# Designing a minibinder for a DUF3293 domain-containing protein

The target is a DUF3293 domain-containing protein from an Opitutae bacterium.

Target sequence: MTLSPSPSRRGAFFFYADALAKTSMNPAYFETVFLVDPKFVGHPPERFAVITAHNPKDQLLDENENRRLLEKLEESLLDSDKSFFPVTGSSPDGTHKEAGFGISCTLREALCIGMGFNQNAIYWIERENLQVIECSSGKAQDLGSWKDRLRT

Starting binder: SSEDLSEAFNEFLELYEEILANADDSDDDLDDEVEELSQLYQKLMQPLMQLMLKVDDDDDNEEEIEKIELRMQKLQKLFEDVMEIVRESSQ

Modelled complex:
Amino acid sequence: MTLSPSPSRRGAFFFYADALAKTSMNPAYFETVFLVDPKFVGHPPERFAVITAHNPKDQLLDENENRRLLEKLEESLLDSDKSFFPVTGSSPDGTHKEAGFGISCTLREALCIGMGFNQNAIYWIERENLQVIECSSGKAQDLGSWKDRLRT
Amino acid sequence: SSEDLSEAFNEFLELYEEILANADDSDDDLDDEVEELSQLYQKLMQPLMQLMLKVDDDDDNEEEIEKIELRMQKLQKLFEDVMEIVRESSQ
């Protein structure tokens, strides 16, 4: 019998996927819901990421710094001719919100953006399947259906 | 420029080594050094990310893409090592 599947679906970024016995993922990542303007809800891209530039490494920054980081993310997407739409990640009770984008891209590109903005995790959606993926390890956790997490 | 990025990488490595060398000294917190390292990380990672977003995957660029990916992973690993040390020394 062959060894466990490697993280090859994520390219060269993930060579120590099982070295992360000490998880750094905040439990809030598993409860996130997504606030999206109804005009973007109809037919989402077949594959896309949800990424924020807020609070790198889960260190709370003030509102001005988070706005500046979000603007840098937007500029990078525009410079790279990526298709994207606004998405806000939110706790279920609405008390914590992080503005970001839904981005039509490859998983490789999504992880690069997450790393570039020093994010602990990104969300990946493929044909309605929603995952949260830890940037440092590539470890993915299935969160079910994107539609069940949408809020308008 | 590439000269500016080489300087930033050397500065990153020097500060990284300084943080490692001083981590067992519990006299001071390392907040200023970590903030400076975070700024250098961003300065190094942003151009690499931008390159990755512009390179077309359906072309014969796979070797260069892998080199950029490995460099990004190395920087991320070094920064995470520092964060782990800082986290442990603050407990």

All structures and binding outcomes here are computed, and none has been checked by experiment.

## Around the target's Lys57 and Asn118

Does changing the binder's phenylalanine 79 to tyrosine help, hurt or make no difference?

Prediction: It makes no real difference, so the starting design remains the parent, the best design so far. In helix 3, Phe79 rests against the target's Lys57. Tyrosine keeps that contact and also reaches Asn118, without evident benefit.

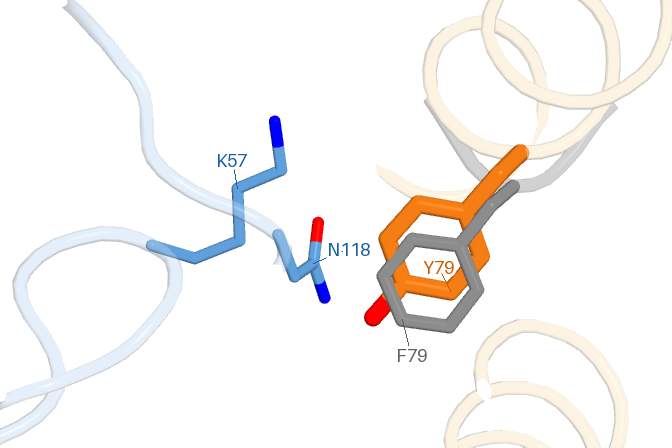
Phenylalanine 79 to tyrosine beside the target's Lys57 and Asn118, with the old side chain gray, the new one orange and target residues blue. Each close-up shows one of several predicted models, with close polar atoms joined by dashes; some don't hold up in repeat predictions, and the text doesn't count them.

How would you characterise binding after glutamine 42 to arginine, in binder helix 2?

Prediction: Essentially unchanged, and the parent stays. Gln42 only grazes the target's Gly116, whereas the longer arginine reaches Leu69. The binder shifts and its Met83 meets the target's Lys57, but the rearrangement brings no advantage.

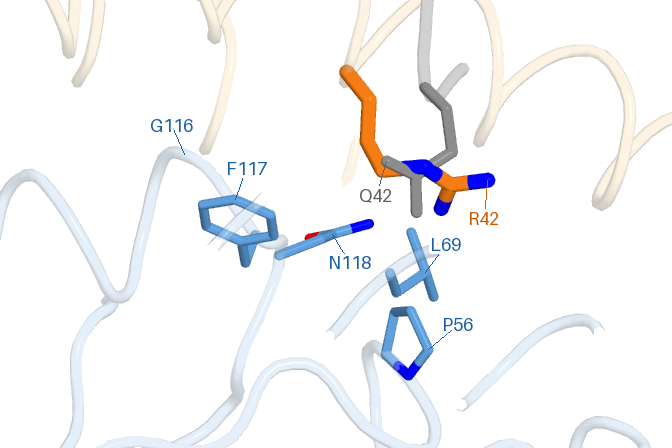
Glutamine 42 to arginine near the target's Leu69, Gly116 and Phe117.

## Along the target helix from Arg108 to Phe117

Would a candidate combining glutamate 62 to aspartate, glutamate 69 to lysine, methionine 72 to isoleucine and phenylalanine 79 to tyrosine bind better or worse than the parent?

Prediction: Far worse, with no reliable placement on the target, so it is dropped. All four sit in binder helix 3. In the parent, Glu62 and Glu69 form salt bridges with the target's Arg108, and Met72 covers Cys112 and Met115. Lysine could repel Arg108 and isoleucine could fit poorly, but their effects cannot be separated here.

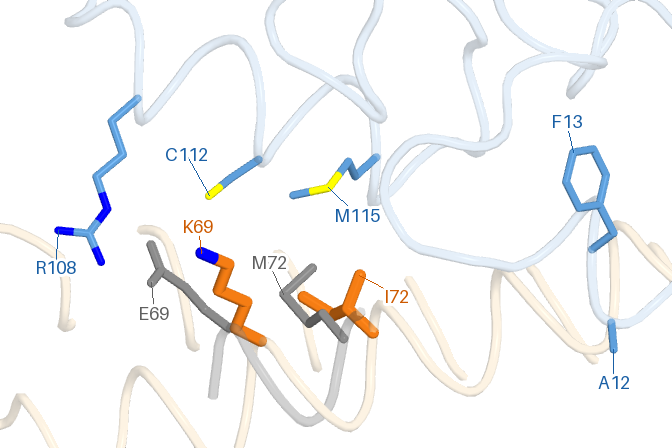
Methionine 72 to isoleucine and glutamate 69 to lysine, with the target's Arg108, Cys112 and Met115.

Taken together, do aspartate 57 to threonine, glutamate 69 to tryptophan, glutamine 73 to glycine and phenylalanine 79 to valine help, hurt or neither?

Prediction: Neither, and the parent stands. Binder loop position 57 and helix 3 position 69 give up their salt bridges to the target's Arg108. Trp69 instead spreads over the target's Arg108, Leu111, Cys112, Met115, Ser136 and Ser137, and hydrogen-bonds to the Cys135 backbone. Val79 loses the target's Lys57, while position 73 remains marginal. The binder also moves, breaking its Tyr41 contacts with the target's Met115 and Asn118. Gains and losses may cancel.

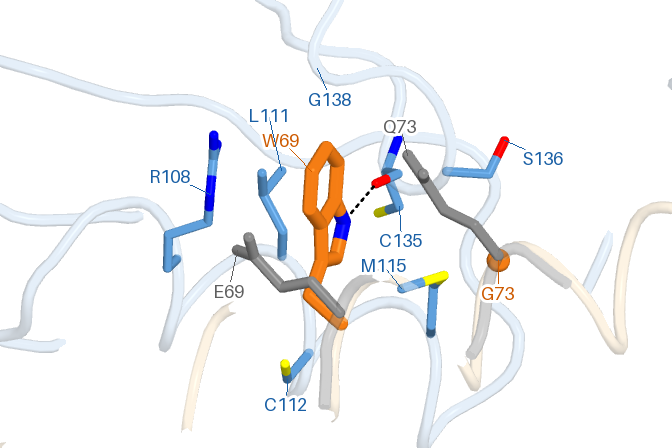
Glutamate 69 to tryptophan and glutamine 73 to glycine near the target's Leu111, Met115 and Cys135, with the old binder laid onto the new pose.

What happens to binding with methionine 49 to tryptophan, in binder helix 2?

Prediction: It is severely impaired, and methionine stays. Met49 lies against the target's Ile113, Gly116 and Phe117. Tryptophan keeps these and adds Leu73, Ser76 and Cys112, yet the binder's Gln46 loses its hydrogen bond to the target's Gly116 backbone. The rigid ring may be too bulky for a spot that suits a flexible chain.

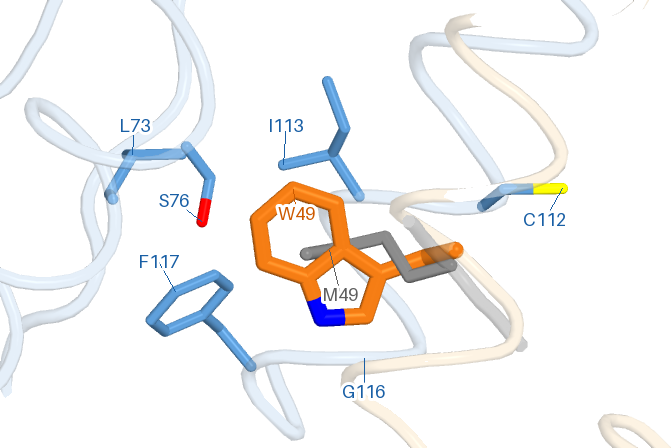
Methionine 49 to tryptophan among the target's Leu73, Ile113, Gly116 and Phe117.

Would glutamine 46 to phenylalanine, also in helix 2, bind better or worse than the parent?

Prediction: Better, and this candidate becomes the parent. The hydrogen bond to the target's Gly116 backbone gives way to packing against Lys72 and Phe117. Covering an aromatic ring and the hydrocarbon stem of a lysine is probably worth more than that polar contact.

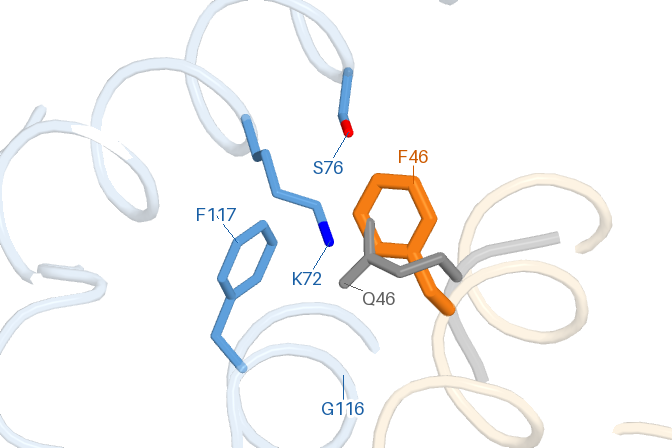
Glutamine 46 to phenylalanine beside the target's Lys72, Gly116 and Phe117.

Is the combination of tyrosine 41 to valine, methionine 49 to lysine, leucine 53 to tyrosine and arginine 87 to asparagine helpful, harmful or neutral?

Prediction: Very harmful. The candidate finds no dependable binding position and is discarded. In the parent's helix 2, Tyr41 touches the target's Met115 and Asn118, Met49 covers Ile113, Gly116 and Phe117, and Leu53 meets Glu109 and Ile113. Binder Arg87, in helix 3, has no lasting contact. Burying a charge at 49 is a plausible cause, though the other substitutions may contribute.

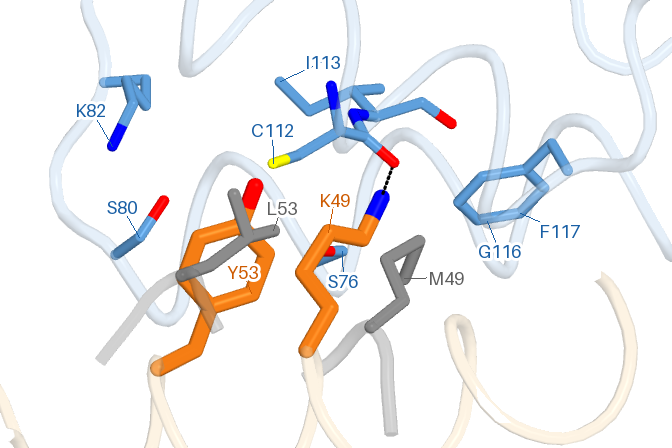
Methionine 49 to lysine and leucine 53 to tyrosine near the target's Ser80, Ile113 and Phe117.

## Near the target's Met115 and its neighbouring loops

How does binding fare with tyrosine 41 to arginine, phenylalanine 46 to leucine, glutamate 62 to valine and leucine 70 to lysine?

Prediction: It is impaired, so the parent is kept. Arg41 preserves the hydrogen bond to the target's Met115 backbone and adds one to Asn118. Leu46 still touches the target's Lys72 and Phe117, though with a smaller side chain. Positions 62 and 70 contribute little before or after. As the binder shifts, its Gln50 hydrogen-bonds to the target's Ser76 and its Phe79 leaves Lys57. No single substitution can be blamed.

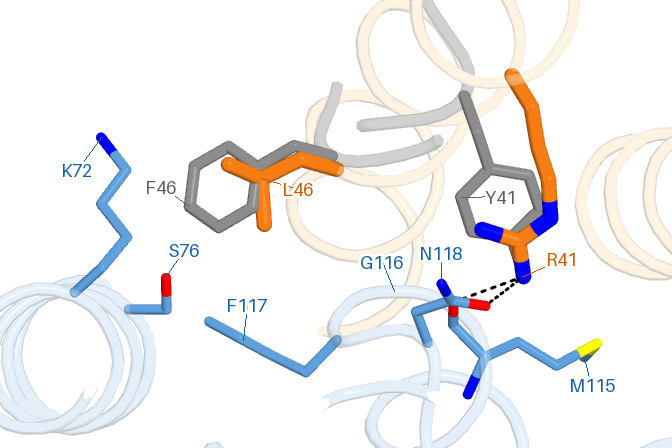
Phenylalanine 46 to leucine and tyrosine 41 to arginine, with the target's Lys72, Met115, Phe117 and Asn118.

Would glutamine 76 to aspartate, in binder helix 3, bind better or worse than the parent?

Prediction: Worse, and glutamine stays. Both residues contact the target's Met115 and Ser136, and aspartate adds a salt bridge to Lys57 as the binder moves. That bridge may not repay the cost of drawing a short, charged side chain out of water.

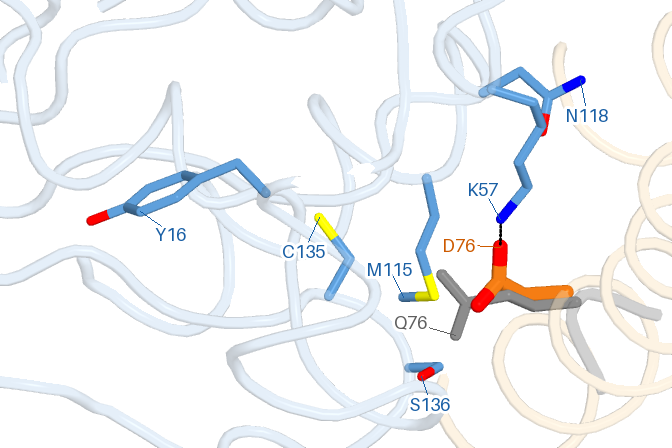
Glutamine 76 to aspartate near the target's Lys57, Met115 and Ser136.

Does tyrosine 41 to phenylalanine help, hurt or leave things as they are?

Prediction: It hurts and is not kept. The ring still lies against the target's Asn118, but without its hydroxyl it cannot hydrogen-bond to the Met115 backbone. That bond appears to matter in this parent's arrangement.

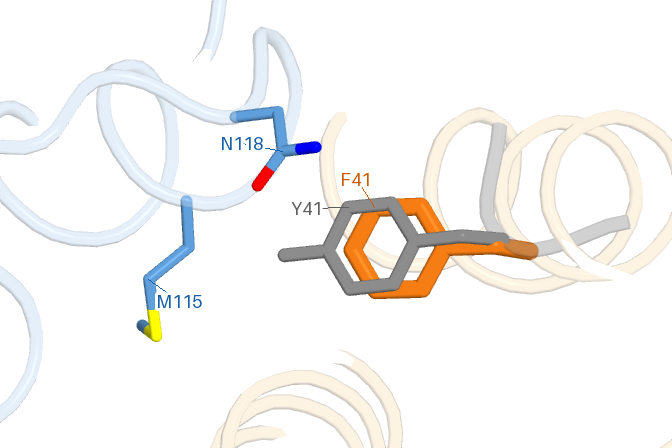
Tyrosine 41 to phenylalanine beside the target's Met115 and Asn118.

How would you describe binding after methionine 45 to glutamine, methionine 52 to phenylalanine, lysine 67 to glutamate and glutamate 69 to phenylalanine?

Prediction: Improved, and all four pass into the new parent. In binder helix 2, Gln45 maintains contact with the target's Met115, while Phe52 keeps Arg108 and Cys112 and adds Glu109. In helix 3, Phe69 trades a salt bridge for packing across the target's Arg108, Leu111, Cys112 and Met115, and position 67 remains out of contact.

The binder resettles: its Glu66 pairs with the target's Arg108, its Gln73 meets Met115, and its Tyr41 moves from Met115 and Asn118 to Lys57. Broader nonpolar coverage with Arg108 still paired could explain the gain, but the credit belongs to the set.

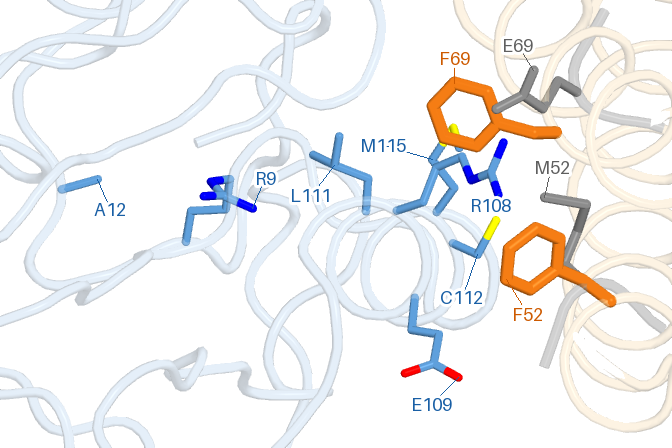
Glutamate 69 to phenylalanine and methionine 52 to phenylalanine against the target's Arg108, Leu111, Cys112 and Met115.

Would tyrosine 41 to leucine bind better or worse than this parent?

Prediction: About the same, so tyrosine stays. Tyr41 now packs against and hydrogen-bonds to the target's Lys57, whereas leucine only brushes Lys57 and Asn118. The binder's Gln73 picks up the target's Ser136. Position 41 seems to matter less since the binder moved.

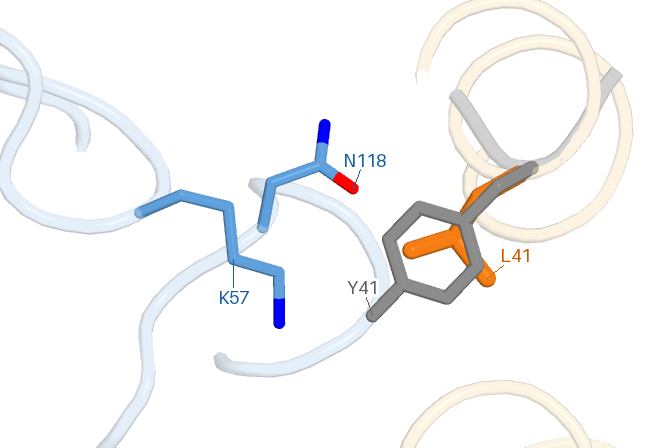
Tyrosine 41 to leucine near the target's Lys57 and Asn118.

In this parent, does glutamine 76 to aspartate help, hurt or neither?

Prediction: It hurts badly and is set aside. Gln76 now hydrogen-bonds to the target's Gln119 backbone and touches Ser136. Aspartate exchanges both for a salt bridge to Lys57. The binder shifts, gaining contacts with the target's Arg108 and Met115, but its Phe46 loses Lys72 and Phe117 and its Tyr41 loses packing on Lys57. In both parents, aspartate seems to draw the binder into a poorer position.

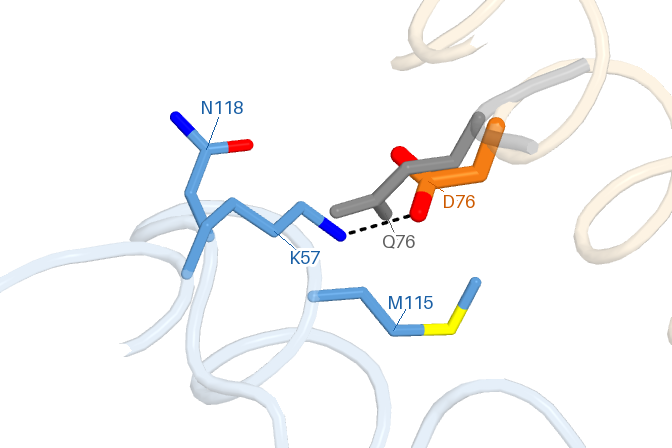
Glutamine 76 to aspartate near the target's Lys57, Met115 and Asn118, with the old binder laid onto the new pose.

## Along the binder's third helix

What becomes of binding when phenylalanine 79 to tyrosine is made in this parent?

Prediction: It is effectively unchanged, and phenylalanine stays. Either ring rests against the target's Lys57, so the hydroxyl again appears to add nothing.

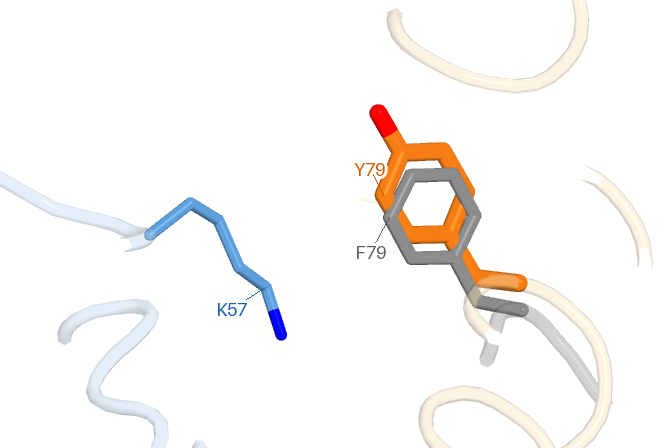
Phenylalanine 79 to tyrosine beside the target's Lys57.

Would arginine 71 to threonine bind better or worse than the parent?

Prediction: Neither, and the parent carries on. This position makes no sustained target contact with either residue, which probably explains why losing its charge matters so little.

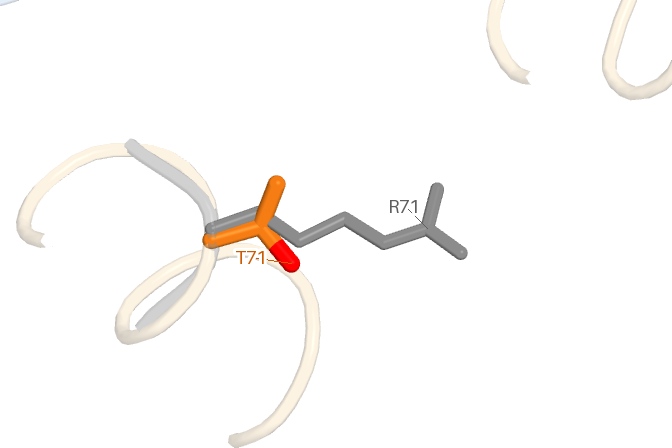
Arginine 71 to threonine, with no target residue close enough to be drawn.

Is methionine 72 to isoleucine on its own helpful, harmful or neutral?

Prediction: Very harmful, so methionine is retained. Met72 reaches the target's Cys112 and Met115, while isoleucine touches only Met115. Although similarly nonpolar, it is shorter and branches near the backbone, probably leaving a gap. This may also have contributed to the poor showing of the earlier candidate containing Ile72.

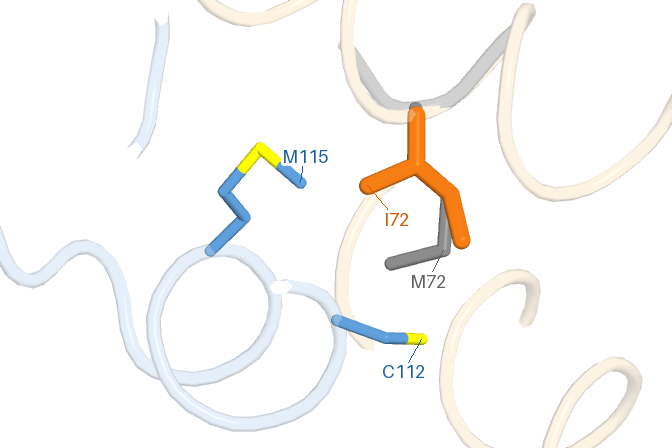
Methionine 72 to isoleucine beside the target's Cys112 and Met115, with the old binder laid onto the new pose.

How does binding respond to lysine 77 to arginine?

Prediction: It is largely unchanged, and lysine stays. Both side chains are positive and only skim the target's Ser136, so the swap alters little at the interface.

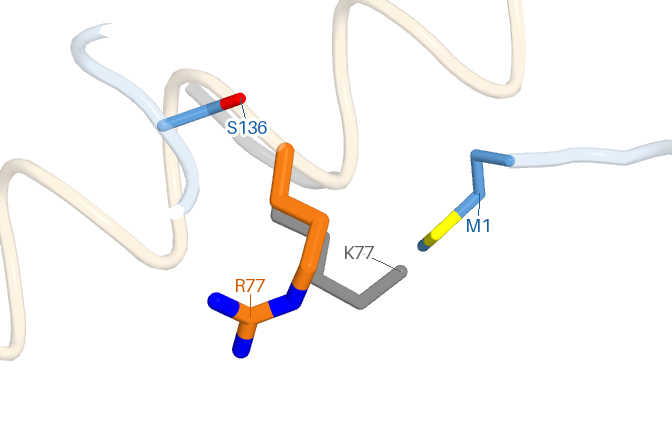
Lysine 77 to arginine near the target's Met1 and Ser136.

## What the target wants from a binder

The best design overall carries Gln45, Phe46, Phe52, Glu67 and Phe69. It is predicted to bind better than the starting design, with a confidently modelled interface.

Final binder: SSEDLSEAFNEFLELYEEILANADDSDDDLDDEVEELSQLYQKLQFPLMQLFLKVDDDDDNEEEIEEIFLRMQKLQKLFEDVMEIVRESSQ

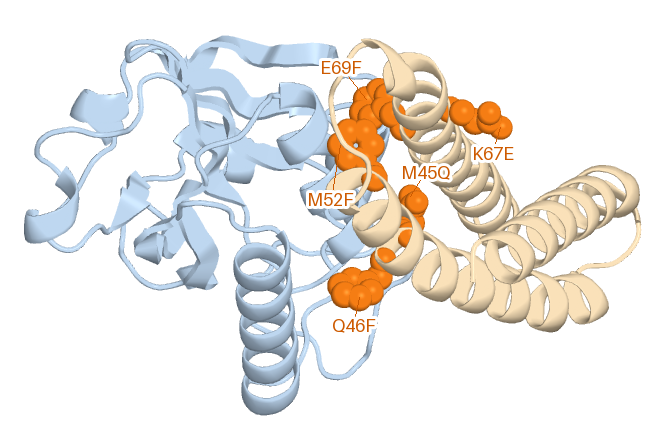
The final complex, with the target pale blue, the binder pale orange and side chains that differ from the start as orange spheres.

The predictions favor nonpolar coverage of the target helix from Arg108 to Phe117. Phenylalanine at binder position 46, against the target's Lys72 and Phe117, is the only gain traced to a single substitution. Phenylalanines at 52 and 69 are favored as part of a set. Flexible methionines suit 49 and 72, and the binder's Leu53 extends the patch over the target's Ile113.

Around that core, the favored design pairs binder Glu62 and Glu66 with the target's Arg108, and Glu88 with Lys22, though none was tested alone. It keeps neutral glutamine at 76, bonded to the target's Gln119 backbone. Binder positions 71, 77 and 79 tolerate the substitutions tried, while the value of Tyr41 depends on how the binder sits.

The predictions argue against tryptophan at 49, isoleucine at 72 and aspartate at 76, and more tentatively against lysine at 49 or 69. On this surface, an extra contact or salt bridge is a poor trade if it disturbs the fit around it.